Researcher: The target is acyl carrier protein from Nostoc: MELENLQIDSTLKISEVLKTKVTVAEIQAWLISYLASALEIASDEIDVTLPLHSYGLDSSAAVSLTGDLGDFLECQLEPDLLIDYPTIEALAQHLGDIEEITL

The starting minibinder is: SPMEAIAIAFNVKLLRKLREAIGNERLFEEILWMFDSIFEADRKYLSKEAQNRILAKRSDIVSRFKNQ

In silico complex, binder last:
């Protein structure tokens, strides 16, 4: 309740106050768990610096990954991201930088 | 099939990115590796005709890259 708090800064949006920032580390952890589950291997066998296509992903898996990642981040993601950011490390850094800017 | 439609669309998009990279040897080789990996995994979804058409596009792009 706003009456119990100090005046909310006019530069803060309600969505920003209610929304938890998703960090690069959280995105990377999500991707590791997702890929490990899809490949049926242990999470510590995932190398975040390897291109995702080196794990034998097909187009269906690539599309599903970006769709499911978009659901996790609550935004629409195009599969083109995997072409431009083909490692877990690069993709997580890119998406985490976007979240930092908008929050 | 829905799987074939997805495979065609994604492979065509990869080939578009590959063609756009012709002026950049390092990037071209990276995208070509990505294309070849994805295409091999998609082969089970693709008819022989679709495979041949996609590979013909690849061959044309690689030829243009070598002629740069």
């Amino acid at each position: 309740m706003e009456l119990e708090n100090l005046q909310i800064d006019s530069t803060l949006k309600i969505s920003e106050v209610l929304k938890t920032k998703v960090t690069v580390a959280e995105i990377q952890a999500w991707l590791i768990s997702y890929l490990a589950s899809a490949l049926e291997i242990a999470s510590d066998e995932i190398d975040v610096t390897l291109p995702l296509h080196s794990y034998g992903l097909d187009s269906s898996a690539a599309v599903s990954l970006t769709g499911d990642l978009g659901d996790f981040l609550e935004c629409q993601l195009e599969p083109d991201l995997l072409i431009d950011y083909p490692t877990i490390e690069a993709l997580a850094q890119h998406l985490g930088d976007i979240e930092e800017i908008t929050l | 099939s829905p799987m074939e439609a997805i495979a065609i669309a994604f492979n065509v998009k990869l080939l578009r990115k590959l063609r756009e990279a012709i002026g950049n040897e390092r990037l071209f080789e990276e995208i070509l590796w990505m294309f070849d990996s994805i295409f091999e995994a998609d082969r089970k979804y693709l008819s022989k005709e679709a495979q041949n058409r996609i590979l013909a596009k690849r061959s044309d792009i690689v030829s243009r890259f070598k002629n740069q």

Modeller: Every structure and binding outcome here is predicted, and none is measured.

Researcher: Is alanine 7 to valine in the binder a gain-of-affinity substitution?

Modeller: No, predicted affinity is about the same. Either side chain, on helix 1, only grazes the target's Ser59. Binder Phe10 gains contact with target Ile83, while binder Ile6 and Lys13 ease away from target Ser59 and Asp80. The starting design remains our reference.

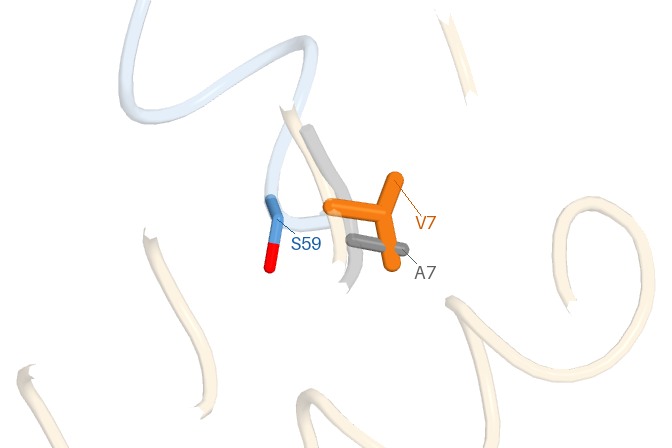
Alanine 7 to valine, with the old side chain gray, the new one orange and target Ser59 blue. These views use one predicted model apiece and draw its polar contacts as dashes; the discussion ignores those that don't recur across predictions.

Researcher: Would you expect tryptophan 33 to arginine to help this binder engage the target?

Modeller: Yes, it is predicted to help. The tryptophan, on helix 2, rests against target Pro51 and His53, whereas arginine hardly reaches His53. The contacts don't explain the gain, though positive charge may suit this acidic site. This mutant becomes the reference.

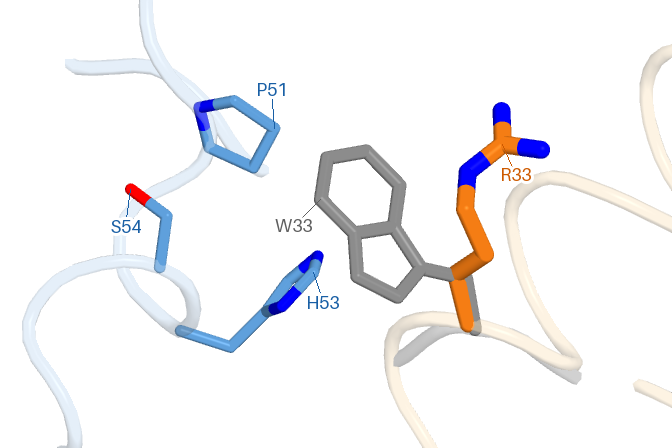
Tryptophan 33 to arginine, with target Pro51, His53 and Ser54.

Researcher: Does lysine 17 to tyrosine favour or disfavour binding?

Modeller: It strongly disfavours predicted binding. From helix 1, the lysine lies against target Ile83 and forms a salt bridge with Asp84. Tyrosine keeps the Ile83 contact and hydrogen-bonds to target Asp80, but that apparently cannot replace the charge pair.

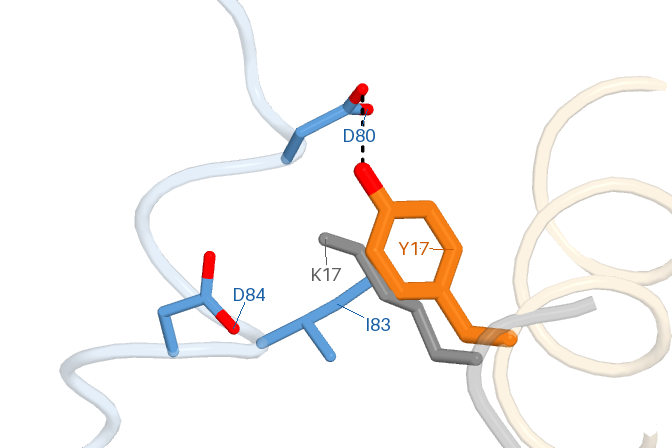
Lysine 17 to tyrosine, with target Asp80, Ile83 and Asp84.

Researcher: Is phenylalanine 10 to histidine likely to be harmful to binding?

Modeller: Yes, it is predicted to be very harmful. This helix 1 phenylalanine nestles against target Ser59, Ala62 and Pro79. The mutant cannot be placed reliably, so its contacts are unknown, but a smaller, more polar ring probably suits that largely nonpolar patch poorly.

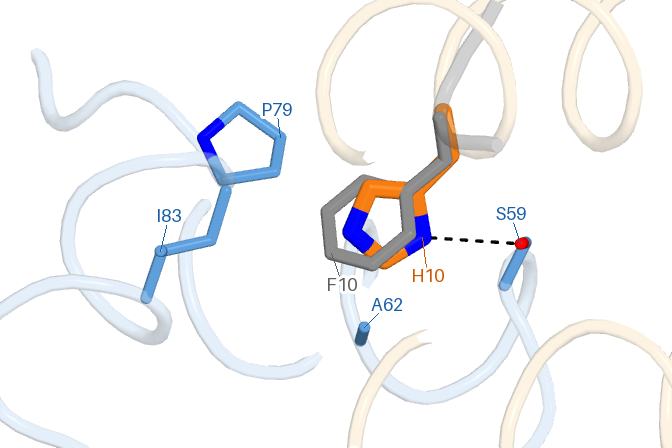
Phenylalanine 10 to histidine, with target Ser59, Ala62, Pro79 and Ile83.

Researcher: Describe how the lysine 17 to glutamate mutant binds compared with the reference.

Modeller: It is predicted to bind far more weakly. No dependable arrangement of the complex emerges. Glutamate would put negative charge where lysine pairs with target Asp84, so repulsion is plausible. Together with the tyrosine result, this suggests that the positive charge matters, and Lys17 stays.

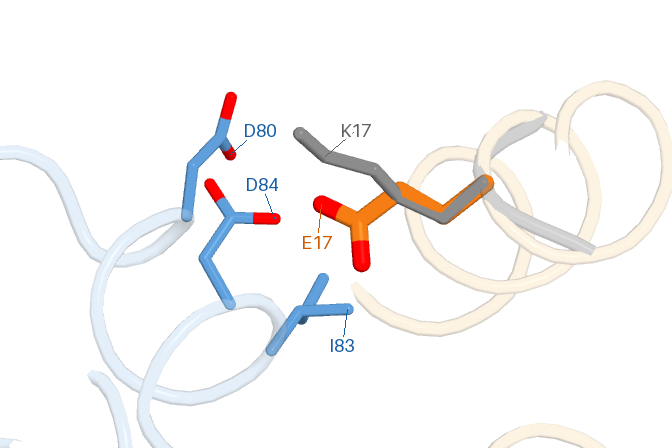
Lysine 17 to glutamate, laid onto the earlier design's pose, with target Asp80, Ile83 and Asp84.

Researcher: Is alanine 7 to threonine expected to increase affinity?

Modeller: No, a large decrease is expected. Threonine only brushes target Ser59, as alanine does, but binder Met3 and Ile6 lose their contacts with target Ser60 and Ser59. Similarly sized valine is tolerated in the starting design, so the hydroxyl may be more to blame than the bulk.

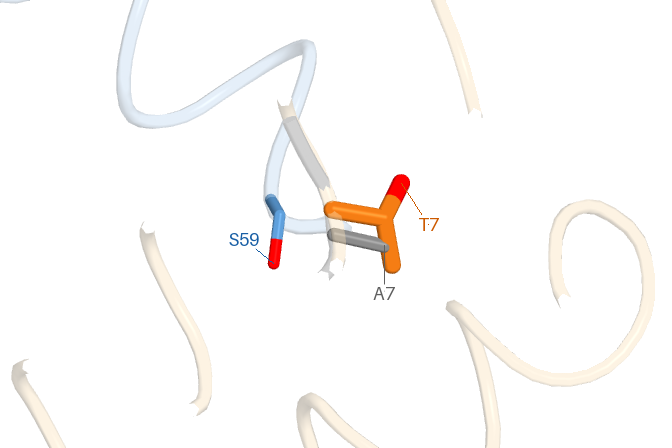
Alanine 7 to threonine, with target Ser59.

Researcher: Is isoleucine 6 to glutamine a gain-of-affinity substitution?

Modeller: No, it sharply reduces predicted affinity. Isoleucine sits against target Ser59. Glutamine meets target Val63 instead, and binder Met3 comes away from target Ser60. A nonpolar side chain here may help seat the beginning of helix 1.

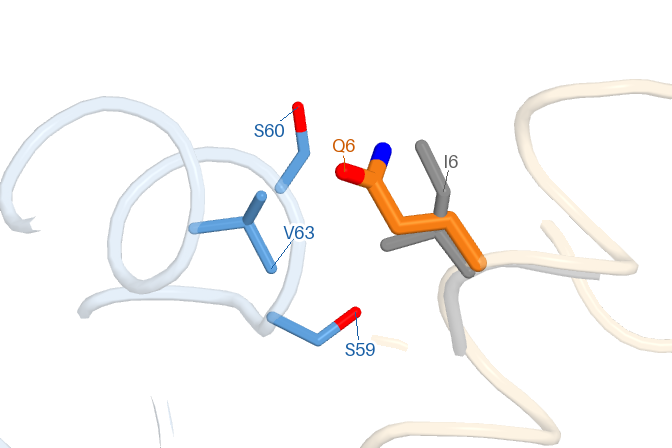
Isoleucine 6 to glutamine, with target Ser59, Ser60 and Val63.

Researcher: Would you expect serine 37 to threonine to help engagement?

Modeller: No, it is predicted to hinder it greatly. This helix 2 serine touches target His53 and hydrogen-bonds to its backbone. Threonine keeps the contact without the bond, and binder Ile38 leaves target Ser59. The extra methyl group may keep the hydroxyl from lining up.

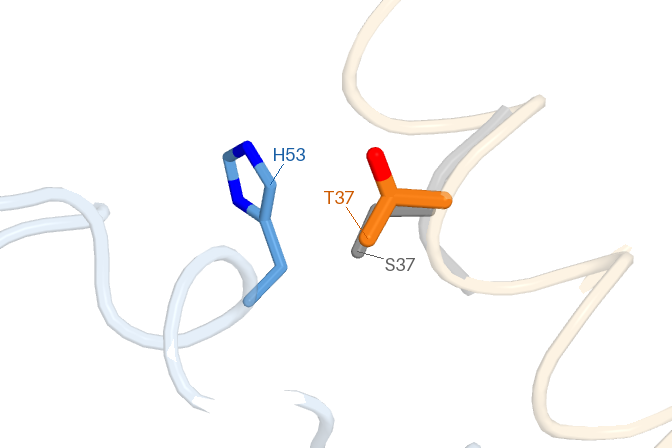
Serine 37 to threonine, with target His53.

Researcher: Comment on whether lysine 44 to glutamate favours or disfavours binding.

Modeller: It disfavours binding in the prediction. In the reference this helix 2 lysine only skims target Asp58, and glutamate makes no consistent contact. Charges act at a distance, so an acid near Asp58 could be costly without touching it.

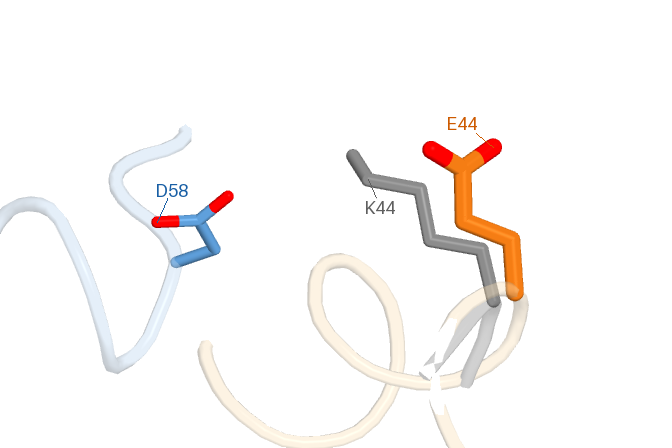
Lysine 44 to glutamate, with target Asp58.

Researcher: Is lysine 13 to arginine likely to be harmful?

Modeller: No, it is predicted to be beneficial. The lysine, on helix 1, makes only glancing contact with target Asp80 and Ile83, while arginine forms salt bridges with target Glu78 and Asp80. Its longer reach and broad guanidinium group probably let it span these acids. This mutant, which also carries Arg33, becomes the reference.

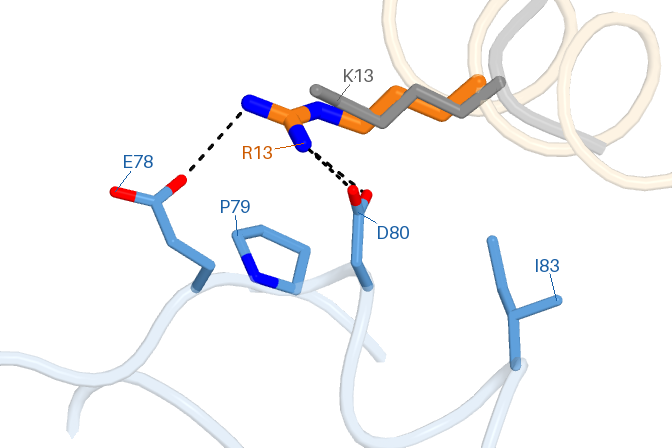
Lysine 13 to arginine, with target Glu78, Pro79, Asp80 and Ile83.

Researcher: How does the tyrosine 45 to asparagine mutant bind compared with the reference?

Modeller: Its modelled binding is much weaker. The tyrosine, on helix 2, lies against target Asp58 and hydrogen-bonds to it, whereas asparagine scarcely reaches it and seems too short. Binder Phe10 and Met34 also lose target Ile83 and Leu82, respectively. Met34 picks up target Pro86 and binder Lys44 pairs with Asp58, but these evidently don't compensate.

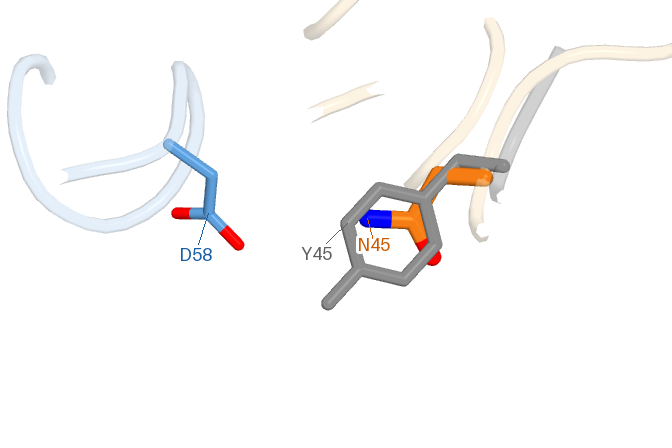
Tyrosine 45 to asparagine, with target Asp58.

Researcher: Is arginine 13 to asparagine expected to increase affinity?

Modeller: No, a decrease is expected. The salt bridges to target Glu78 and Asp80 give way to a hydrogen bond with Asp80. Binder Phe10, Met34 and Ile38 also lose some packing, although Met34 gains target Pro86. Taken with lysine, this suggests the position benefits from both charge and reach.

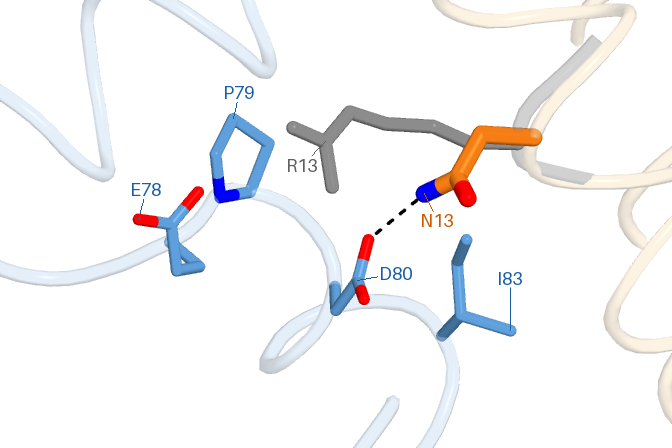
Arginine 13 to asparagine, with target Glu78, Pro79, Asp80 and Ile83.

Researcher: Is serine 37 to aspartate a gain-of-affinity substitution?

Modeller: No, it reduces computed affinity. Aspartate still touches target His53 and hydrogen-bonds to it, but serine's bond to the backbone is gone. Threonine loses it too, which points to that particular bond as the valuable one.

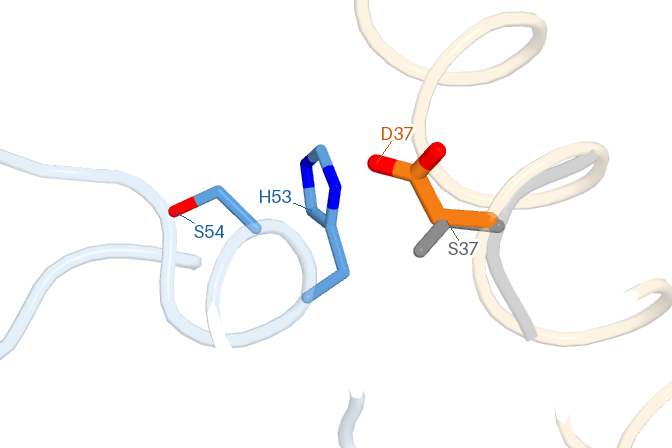
Serine 37 to aspartate, with target His53 and Ser54.

Researcher: Would you expect arginine 16 to valine to help the binder engage?

Modeller: No, I would expect it to hinder engagement. This helix 1 arginine is just within reach of target Asp80, and valine has no lasting contact with the target. Lost charge attraction may be responsible, as may valine's poorer fit to a helix.

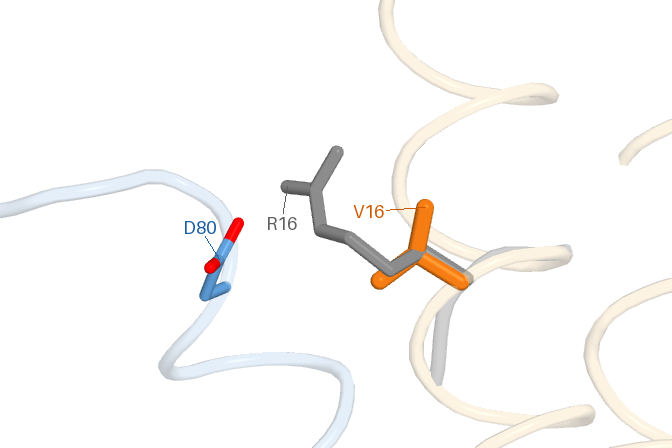
Arginine 16 to valine, with target Asp80.

Researcher: Does isoleucine 31 to arginine favour or disfavour binding?

Modeller: It favours predicted binding. This helix 2 position trades nonpolar contact with target Ile83 for a salt bridge with Asp84. Binder Ile38 also gains target Asp58, while binder Met34 loses target Leu82. The new charge pair probably outweighs the lost packing, and this mutant becomes the reference.

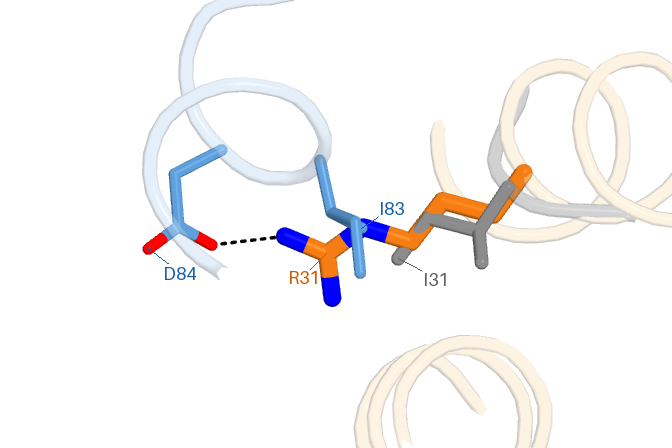
Isoleucine 31 to arginine, with target Ile83 and Asp84.

Researcher: Is isoleucine 6 to alanine likely to be harmful?

Modeller: Yes, it is predicted to harm binding. Alanine keeps little of isoleucine's contact with target Ser59, and binder Met3 again loses target Ser60. Alongside glutamine, this suggests the position needs nonpolar bulk.

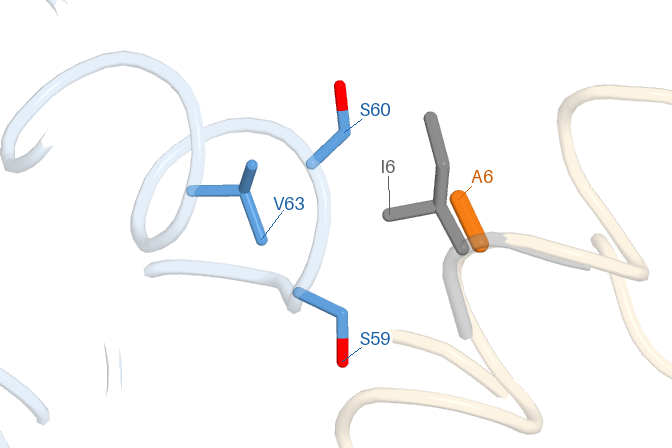
Isoleucine 6 to alanine, with target Ser59, Ser60 and Val63.

Researcher: Describe how the methionine 34 to glutamate mutant binds compared with the reference.

Modeller: It is predicted to bind far more weakly. From helix 2, methionine fits against target His53 and Ile83. The mutant gives no trustworthy complex to inspect, but placing a charge against Ile83, on an already acidic surface, is probably costly.

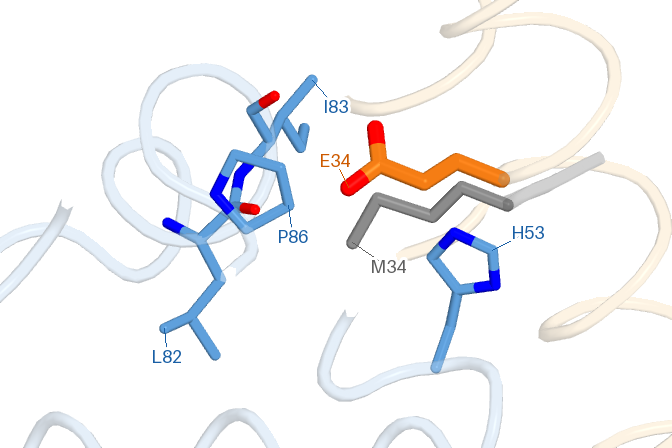
Methionine 34 to glutamate, with target His53, Leu82, Ile83 and Pro86.

Researcher: Which design comes out best overall?

Modeller: The one combining tryptophan 33 to arginine, lysine 13 to arginine and isoleucine 31 to arginine. It is predicted to bind far better than the start, with a confidently modelled interface. Its sequence is: SPMEAIAIAFNVRLLRKLREAIGNERLFEERLRMFDSIFEADRKYLSKEAQNRILAKRSDIVSRFKNQ

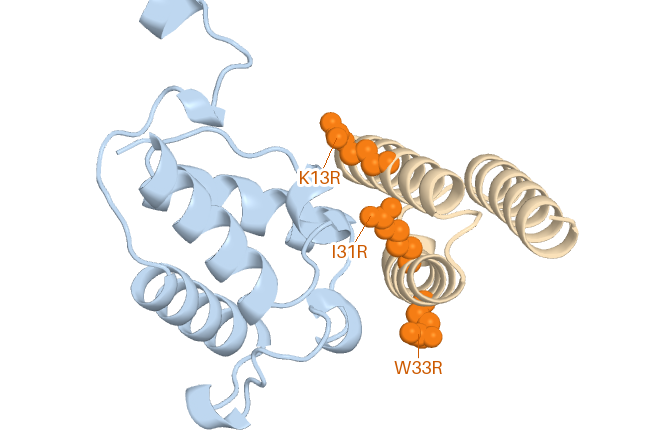
The whole final complex, with the target pale blue, the binder pale orange and the side chains that differ from the start as orange spheres.

Researcher: What does this target want from a binder?

Modeller: The predictions favour a nonpolar centre bordered by positive charge. On the binder, that means aromatic Phe10 against target Ser59, Ala62, Pro79 and Ile83, Met34 against target His53 and Ile83, and bulky Ile6 at target Ser59. The target's acids take long basic side chains: Glu78 and Asp80 pair with binder Arg13, Asp80 also with Arg16, and Asp84 with Lys17 and Arg31. Arginine is preferred to tryptophan at binder position 33, despite making little contact.

They also favour well-placed hydrogen bonds, from the binder's small Ser37 to the backbone of target His53 and from its long Tyr45 to target Asp58. Binder Asp42 bonds to target Ser59, though no mutant tests its importance.

The predictions argue against acids at binder positions 17, 34, 37 and 44, giving up positive charge at 13, 16 or 17, polar replacements at 6, 7 and 10, shortening 6 or 45, and even an extra methyl group at 37.